Fitting a nanobody to a PIN-family toxin from Oribacterium

A surface that mixes oily and charged side chains poses a problem for a binder: covering the oily ones pushes water away, while the charged ones need either water or a polar partner. The mostly helical site here, on the PIN-family toxin of an Oribacterium toxin-antitoxin system, is such a surface. All structures and binding effects below are computed, not measured.

Target sequence: MKILLDTCIVIDFLQGREPFAEDAYQIFRLLAMEIFSAYITAKSTTDIYYLTRRCTHSDKEAKDKLNRLLGVLKVADTLSEDIFNALISEAKDFEDAVMMETALRIKADGIVTRNTKDYKNSSVKVYTPKEFIKYCEKSL

Starting nanobody sequence: QLQLVESGGGLVQAGGSLRLSCTASGSSDVMGWFRQGPGKEREFVAVIVVKDGRTYYVDSVKGRFTISRDNAKNTLYLQMNSLKSEDTAVYYCAAQDGKRDIDKYWGKGTRVTVSS

Residues are numbered sequentially along each chain, without an antibody numbering scheme. Each trial is made on the baseline, the best design so far, and compared with it.

Does changing Y to P at binder position 56 give a tighter complex than the baseline? No; predicted binding is far weaker. The tyrosine hydrogen-bonds to target Q26 and E137 and lies against L30, I35, C136 and E137. With proline, the binder cannot be placed reliably. Proline removes the aromatic ring and constrains the backbone, and either could be responsible.

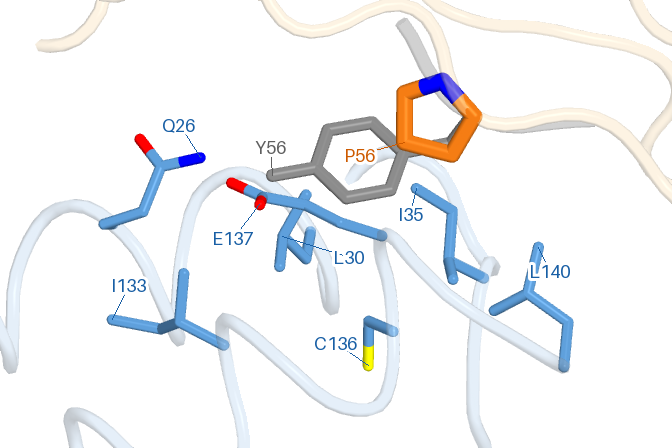
Y to P at position 56, overlaid on the baseline pose near target Q26, L30, I35 and E137, with the old side chain gray, the new one orange and target residues blue. Throughout, dashed lines are the polar contacts of just the one model drawn; some don't hold up in repeat predictions, and the text doesn't count them.

If A became N at position 94, would binding suffer? Yes, predicted binding would suffer badly. The alanine only grazes target M33, and the variant has no dependable docked structure. A larger, polar amide probably fits poorly beside that oily methionine.

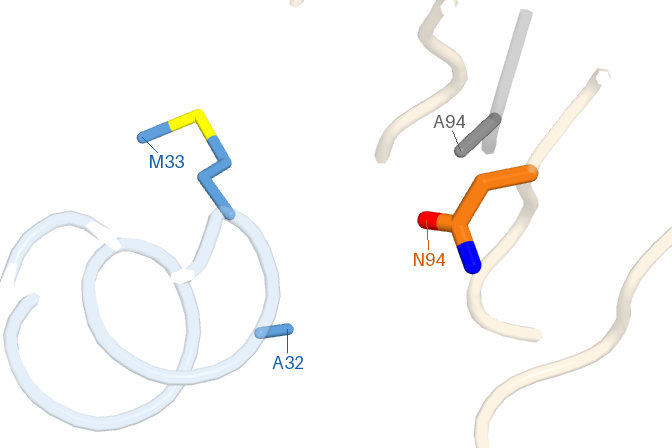
A to N at position 94, with target A32 and M33.

Is it true that Y to M at position 56 leaves binding unaffected? No, predicted binding drops. Methionine still meets target L30, C136 and E137 and reaches L140, but gives up I35 and the hydrogen bonds. Elsewhere, binder D29 meets target R29 and binder K99 pairs with target E22, while binder R42 loses its salt bridge to target E34. A flexible hydrophobic chain seems to be only a partial substitute for the ring.

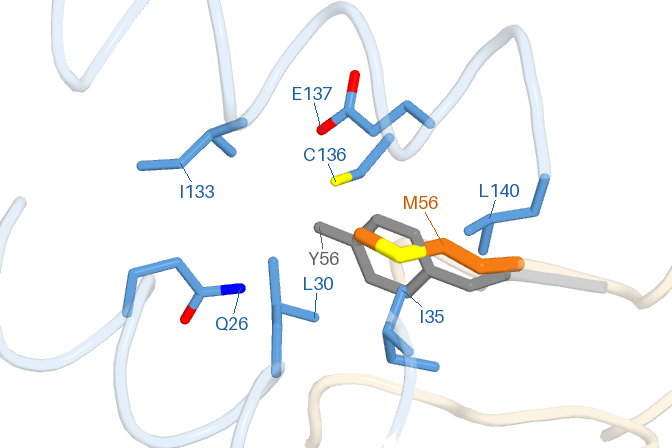
Y to M at position 56, with target L30, I35, C136, E137 and L140.

Is Y to A at position 56 likely to hurt the interaction? Yes, the predicted harm is large, and no convincing binding arrangement emerges. A methyl group presumably cannot span the patch that tyrosine covers between target L30, I35 and C136.

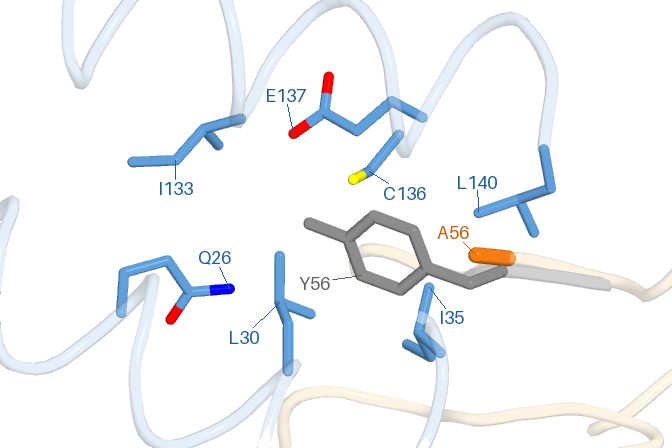
Y to A at position 56, overlaid on the baseline pose near target L30, I35 and C136.

Does I to S at position 102 raise binding? It doesn't; it lowers predicted binding sharply. Isoleucine nestles against target F13, R68 and V72, whereas the serine variant's placement is uncertain. A small hydroxyl-bearing side chain is probably a poor cover for this largely hydrophobic spot.

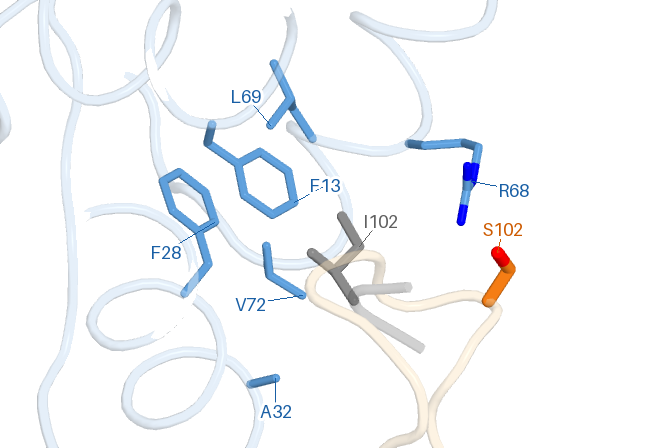
I to S at position 102, overlaid on the baseline pose near target F13, R68 and V72.

With Y changed to K at position 56, does the nanobody bind more tightly? No; modelled binding is much weaker, with no trustworthy docking. Lysine could in principle pair with target E137, but it likely trades the ring's broad contact for a charge beside nonpolar L30 and I35.

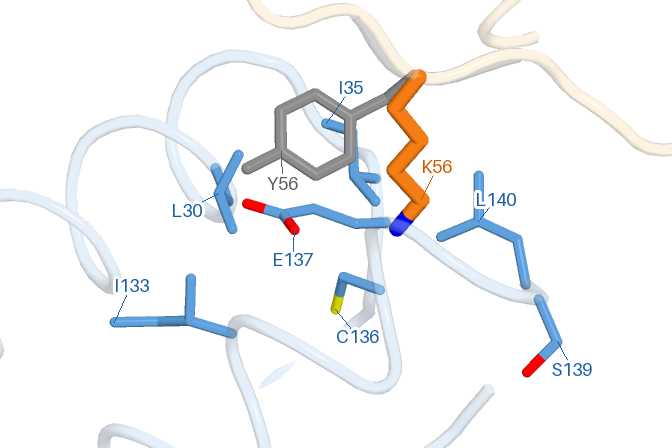
Y to K at position 56, overlaid on the baseline pose near target L30, I35 and E137.

If G became N at position 32, would binding suffer? Yes, it is predicted to suffer greatly. Glycine lies just within reach of target M33, and the variant settles into no reliable complex. There may be little room for a side chain here, or the binder's fold may need glycine's flexibility.

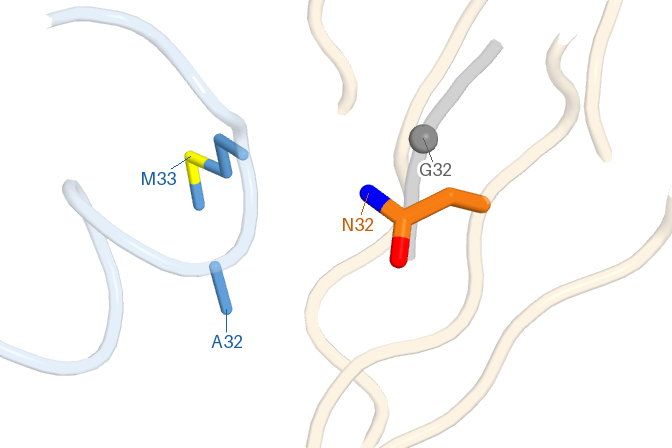
G to N at position 32, with target A32 and M33.

Would D to S at position 29, together with D to I at position 103, leave binding unaffected? No, computed binding falls steeply. Binder D29 only brushes target R29, as binder D103 does target R68, yet the variant cannot be docked with confidence. Removing negative charges near these arginines may matter, but the trial does not separate the two changes.

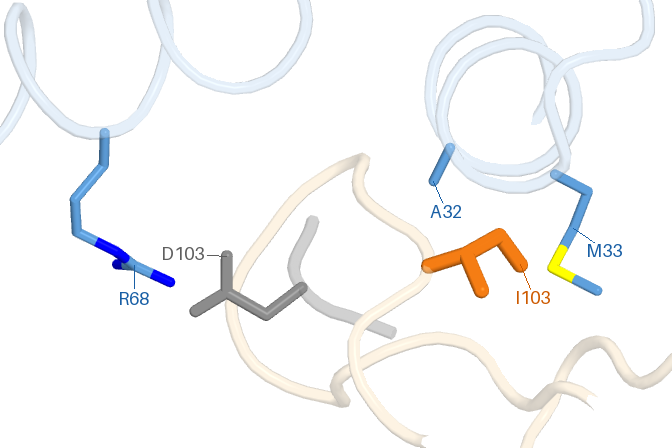
D to I at position 103, overlaid on the baseline pose near target A32, M33 and R68.

Is K to L at position 104 likely to hurt the interaction? No, it is predicted to help. Lysine rests against target A32 and M33, hydrogen-bonds to the A32 backbone and forms a salt bridge with E34. Leucine keeps only the packing, and binder I102 gains contact with target F28. A nonpolar partner for the target's alanine and methionine appears to be worth more than polar bonds that must compete with water. L104 enters the baseline.

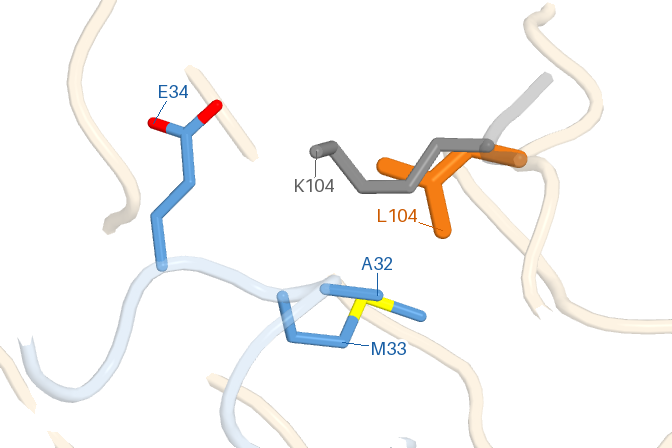
K to L at position 104, with target A32, M33 and E34.

Does V to L at position 47 raise binding? It doesn't; predicted binding is far lower. Valine touches target M33 and I35, while leucine retains only M33. Binder Y56 also loses target I35, and binder R54 leaves target E137 for E22 and Q26, while binder V49 meets target R29. The longer, differently branched side chain seems to shift the fit of its neighbours.

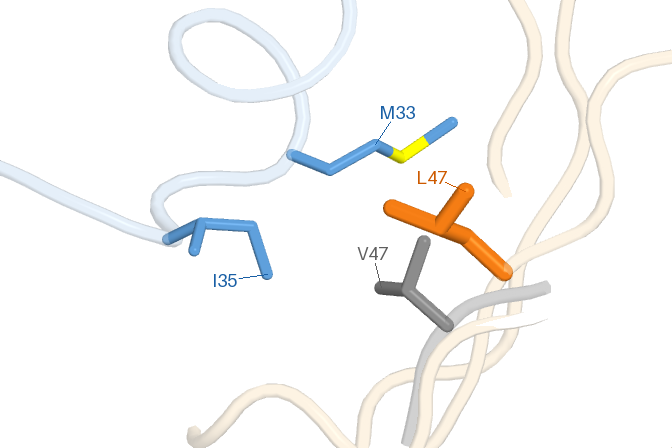
V to L at position 47, with target M33 and I35.

Does the variant with Y to F at position 56 bind more tightly than the baseline? No, predicted binding is essentially unchanged. In the current baseline, tyrosine lies against target L30, I35, C136 and E137 without its earlier hydrogen bonds, and phenylalanine covers the same residues. Binder K62 adds a hydrogen bond to the backbone of target L140. Taken with the other substitutions here, this suggests that the ring matters and the hydroxyl is dispensable. The baseline keeps Y56.

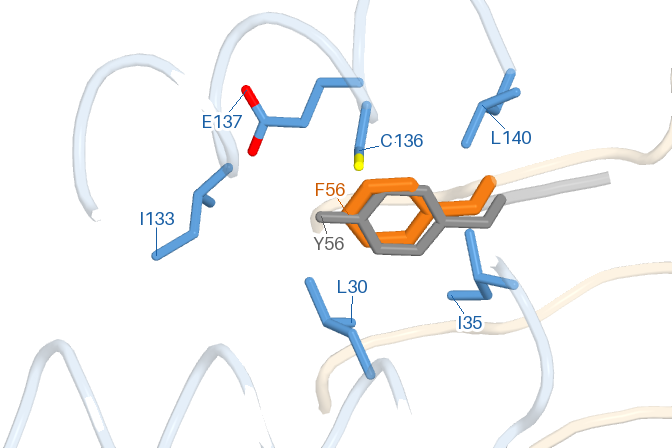
Y to F at position 56, with target L30, I35, C136 and E137.

If V became L at position 49 and R became K at position 54, would binding suffer? No, predicted binding would improve. Position 49 remains at the fringe of target Q26 and L30, and lysine preserves arginine's salt bridge with target E137. Farther off, binder I102 gains contact with target R68 and L69 and binder K99 with target Y25, while binder Q96 eases away from target R29. The binder may sit slightly differently, but neither change can be credited alone. Both are carried forward.

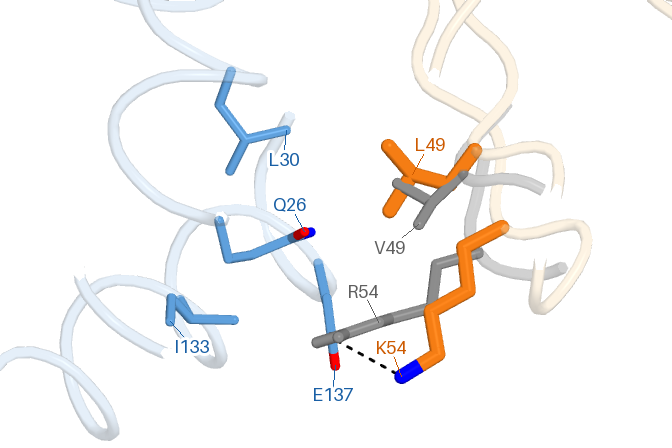
V to L at position 49 and R to K at position 54, with target Q26, L30 and E137.

Is it true that V to Q at position 30, with D to W at position 101, leaves binding unaffected? No, predicted binding drops a long way, and no credible complex results. The valine lies against target R29 and M33, and the aspartate forms a salt bridge with target R68. The cause could be a polar group beside the methionine, a bulky ring replacing a paired charge, or both.

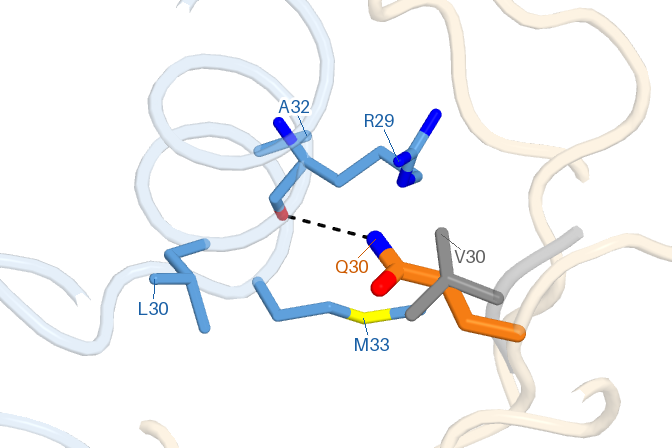
V to Q at position 30, with target R29 and M33.

Is I to W at position 102 likely to hurt the interaction? Yes, modelled binding is weaker. Tryptophan keeps isoleucine's contacts with target F13, R68, L69 and V72 but misses F28. Binder V30 also loses target R29, and binder K99 loses target Y25. Since serine fails here too, the spot appears to favor a hydrophobic side chain of moderate size.

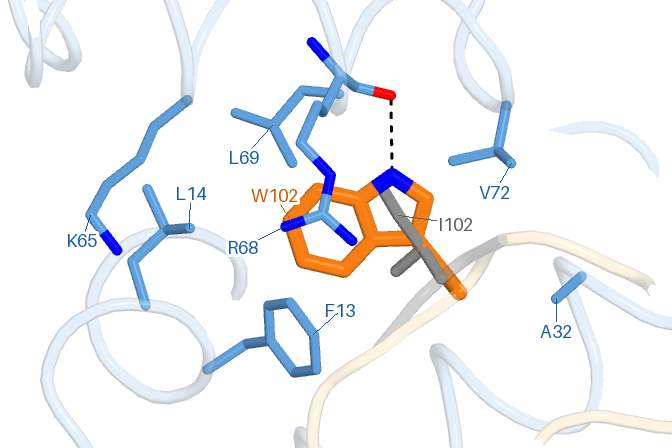
I to W at position 102, with target F13, R68, L69 and V72.

Does Q to D at position 96 raise binding? It does, in the prediction. Glutamine only skims target R29, and aspartate makes no lasting target contact. Binder R100 gains a salt bridge with target E22, though it also approaches the like-charged R29. Binder K99 loses target Y25, and binder I102 loses target L69. The added negative charge may help position the loop among these arginines, but the contacts do not settle the reason. D96 joins the baseline.

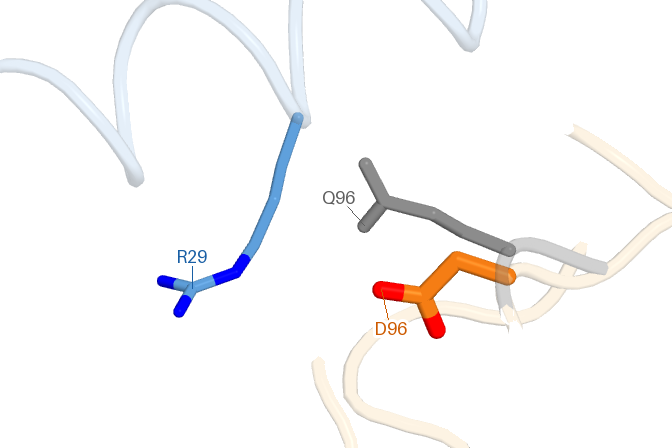
Q to D at position 96, with target R29.

With K to R at position 54 and D to Y at position 103, does the nanobody bind more tightly? No; predicted binding is far weaker. Arginine keeps the salt bridge to target E137, while tyrosine loses aspartate's faint contact with target R68. Binder Y56 lifts off target C136 and E137, and binder V30 off target R29, despite new polar bonds elsewhere to target Y25 and E18. Earlier baselines accommodate R54, so suspicion leans toward position 103, though no variant isolates it.

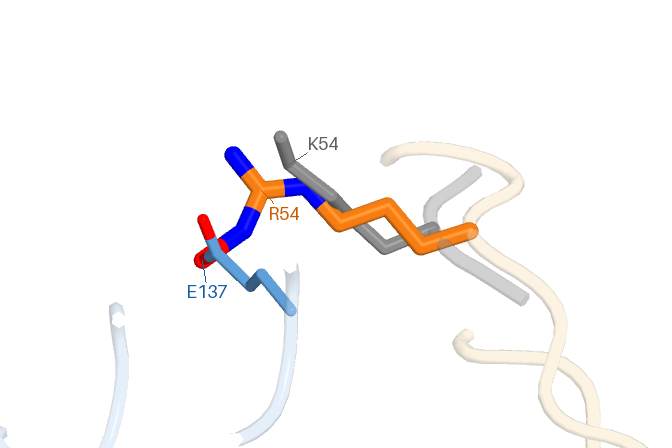
K to R at position 54, with target E137.

If K became T at position 54, would binding suffer? No, it is expected to hold about steady. Threonine hardly reaches target E137, so lysine's salt bridge disappears. That ion pair apparently contributes little, perhaps because water serves both charges nearly as well. The baseline keeps K54.

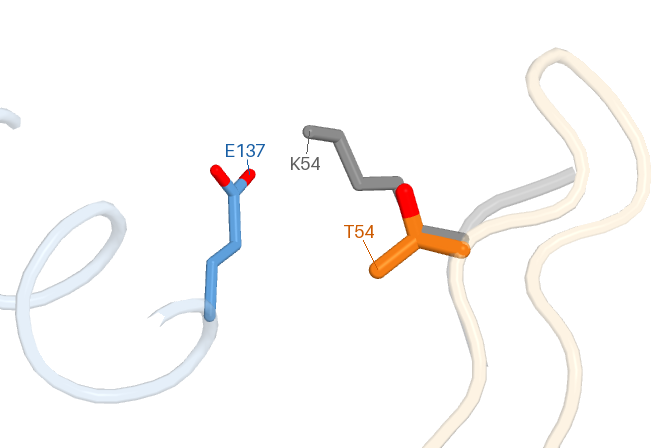
K to T at position 54, with target E137.

Is it true that V to Y at position 30 leaves binding unaffected? No, predicted binding drops severely. Tyrosine touches target R29 and M33 just as valine does, and binder K62 gains a hydrogen bond to the backbone of target L140. These contacts do not explain the loss, although the ring's bulk is a possible cause.

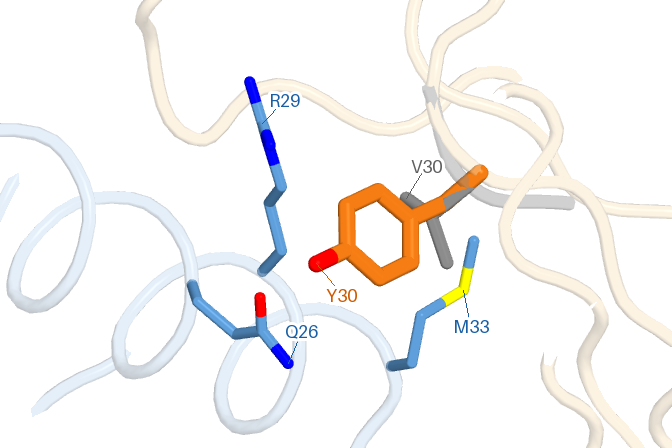
V to Y at position 30, with target Q26, R29 and M33.

The best design of the series combines V to L at position 49, R to K at position 54, Q to D at position 96 and K to L at position 104. Its predicted binding ranks far above the start's, and its interface is modelled with confidence.

Its sequence: QLQLVESGGGLVQAGGSLRLSCTASGSSDVMGWFRQGPGKEREFVAVILVKDGKTYYVDSVKGRFTISRDNAKNTLYLQMNSLKSEDTAVYYCAADDGKRDIDLYWGKGTRVTVSS

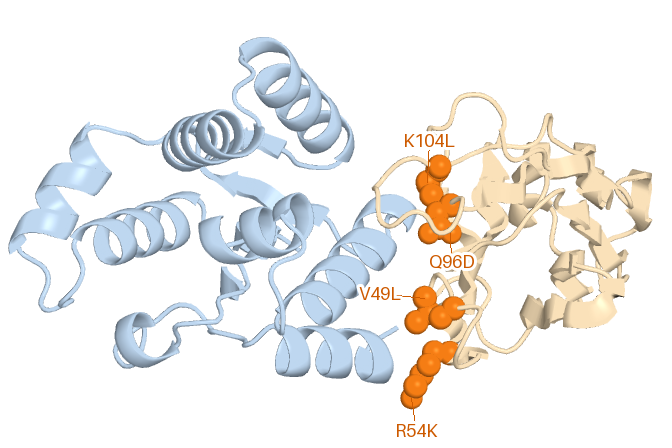
The whole final complex, with the target pale blue, the binder pale orange and the side chains that differ from the start as orange spheres.

The predictions favor a binder that closely fits this target's hydrophobic patches. Binder position 56 wants an aromatic ring, Y or F, over target L30, I35 and C136. Position 102 wants a medium hydrophobic side chain such as isoleucine against target F13, F28 and V72. Around target M33, the preferred binder residues are valines at 30 and 47 and leucine at 104, with tiny G32 and A94 close by. Binder F34 and F44 also cover the target's M33 to I35 stretch, though neither is varied.

Salt bridges appear more negotiable: the one from binder position 104 is given up with a predicted gain, and the one from position 54 at little cost. The predictions also favor aspartate at 96 and the pairing of L49 with K54. Keeping binder D29, D101 and D103 is prudent, although the evidence comes only from paired changes. What the predictions disfavor is removing the ring at 56, making 102 small and polar or very bulky, and putting larger side chains at 30, 32, 47 or 94 around the target's M33.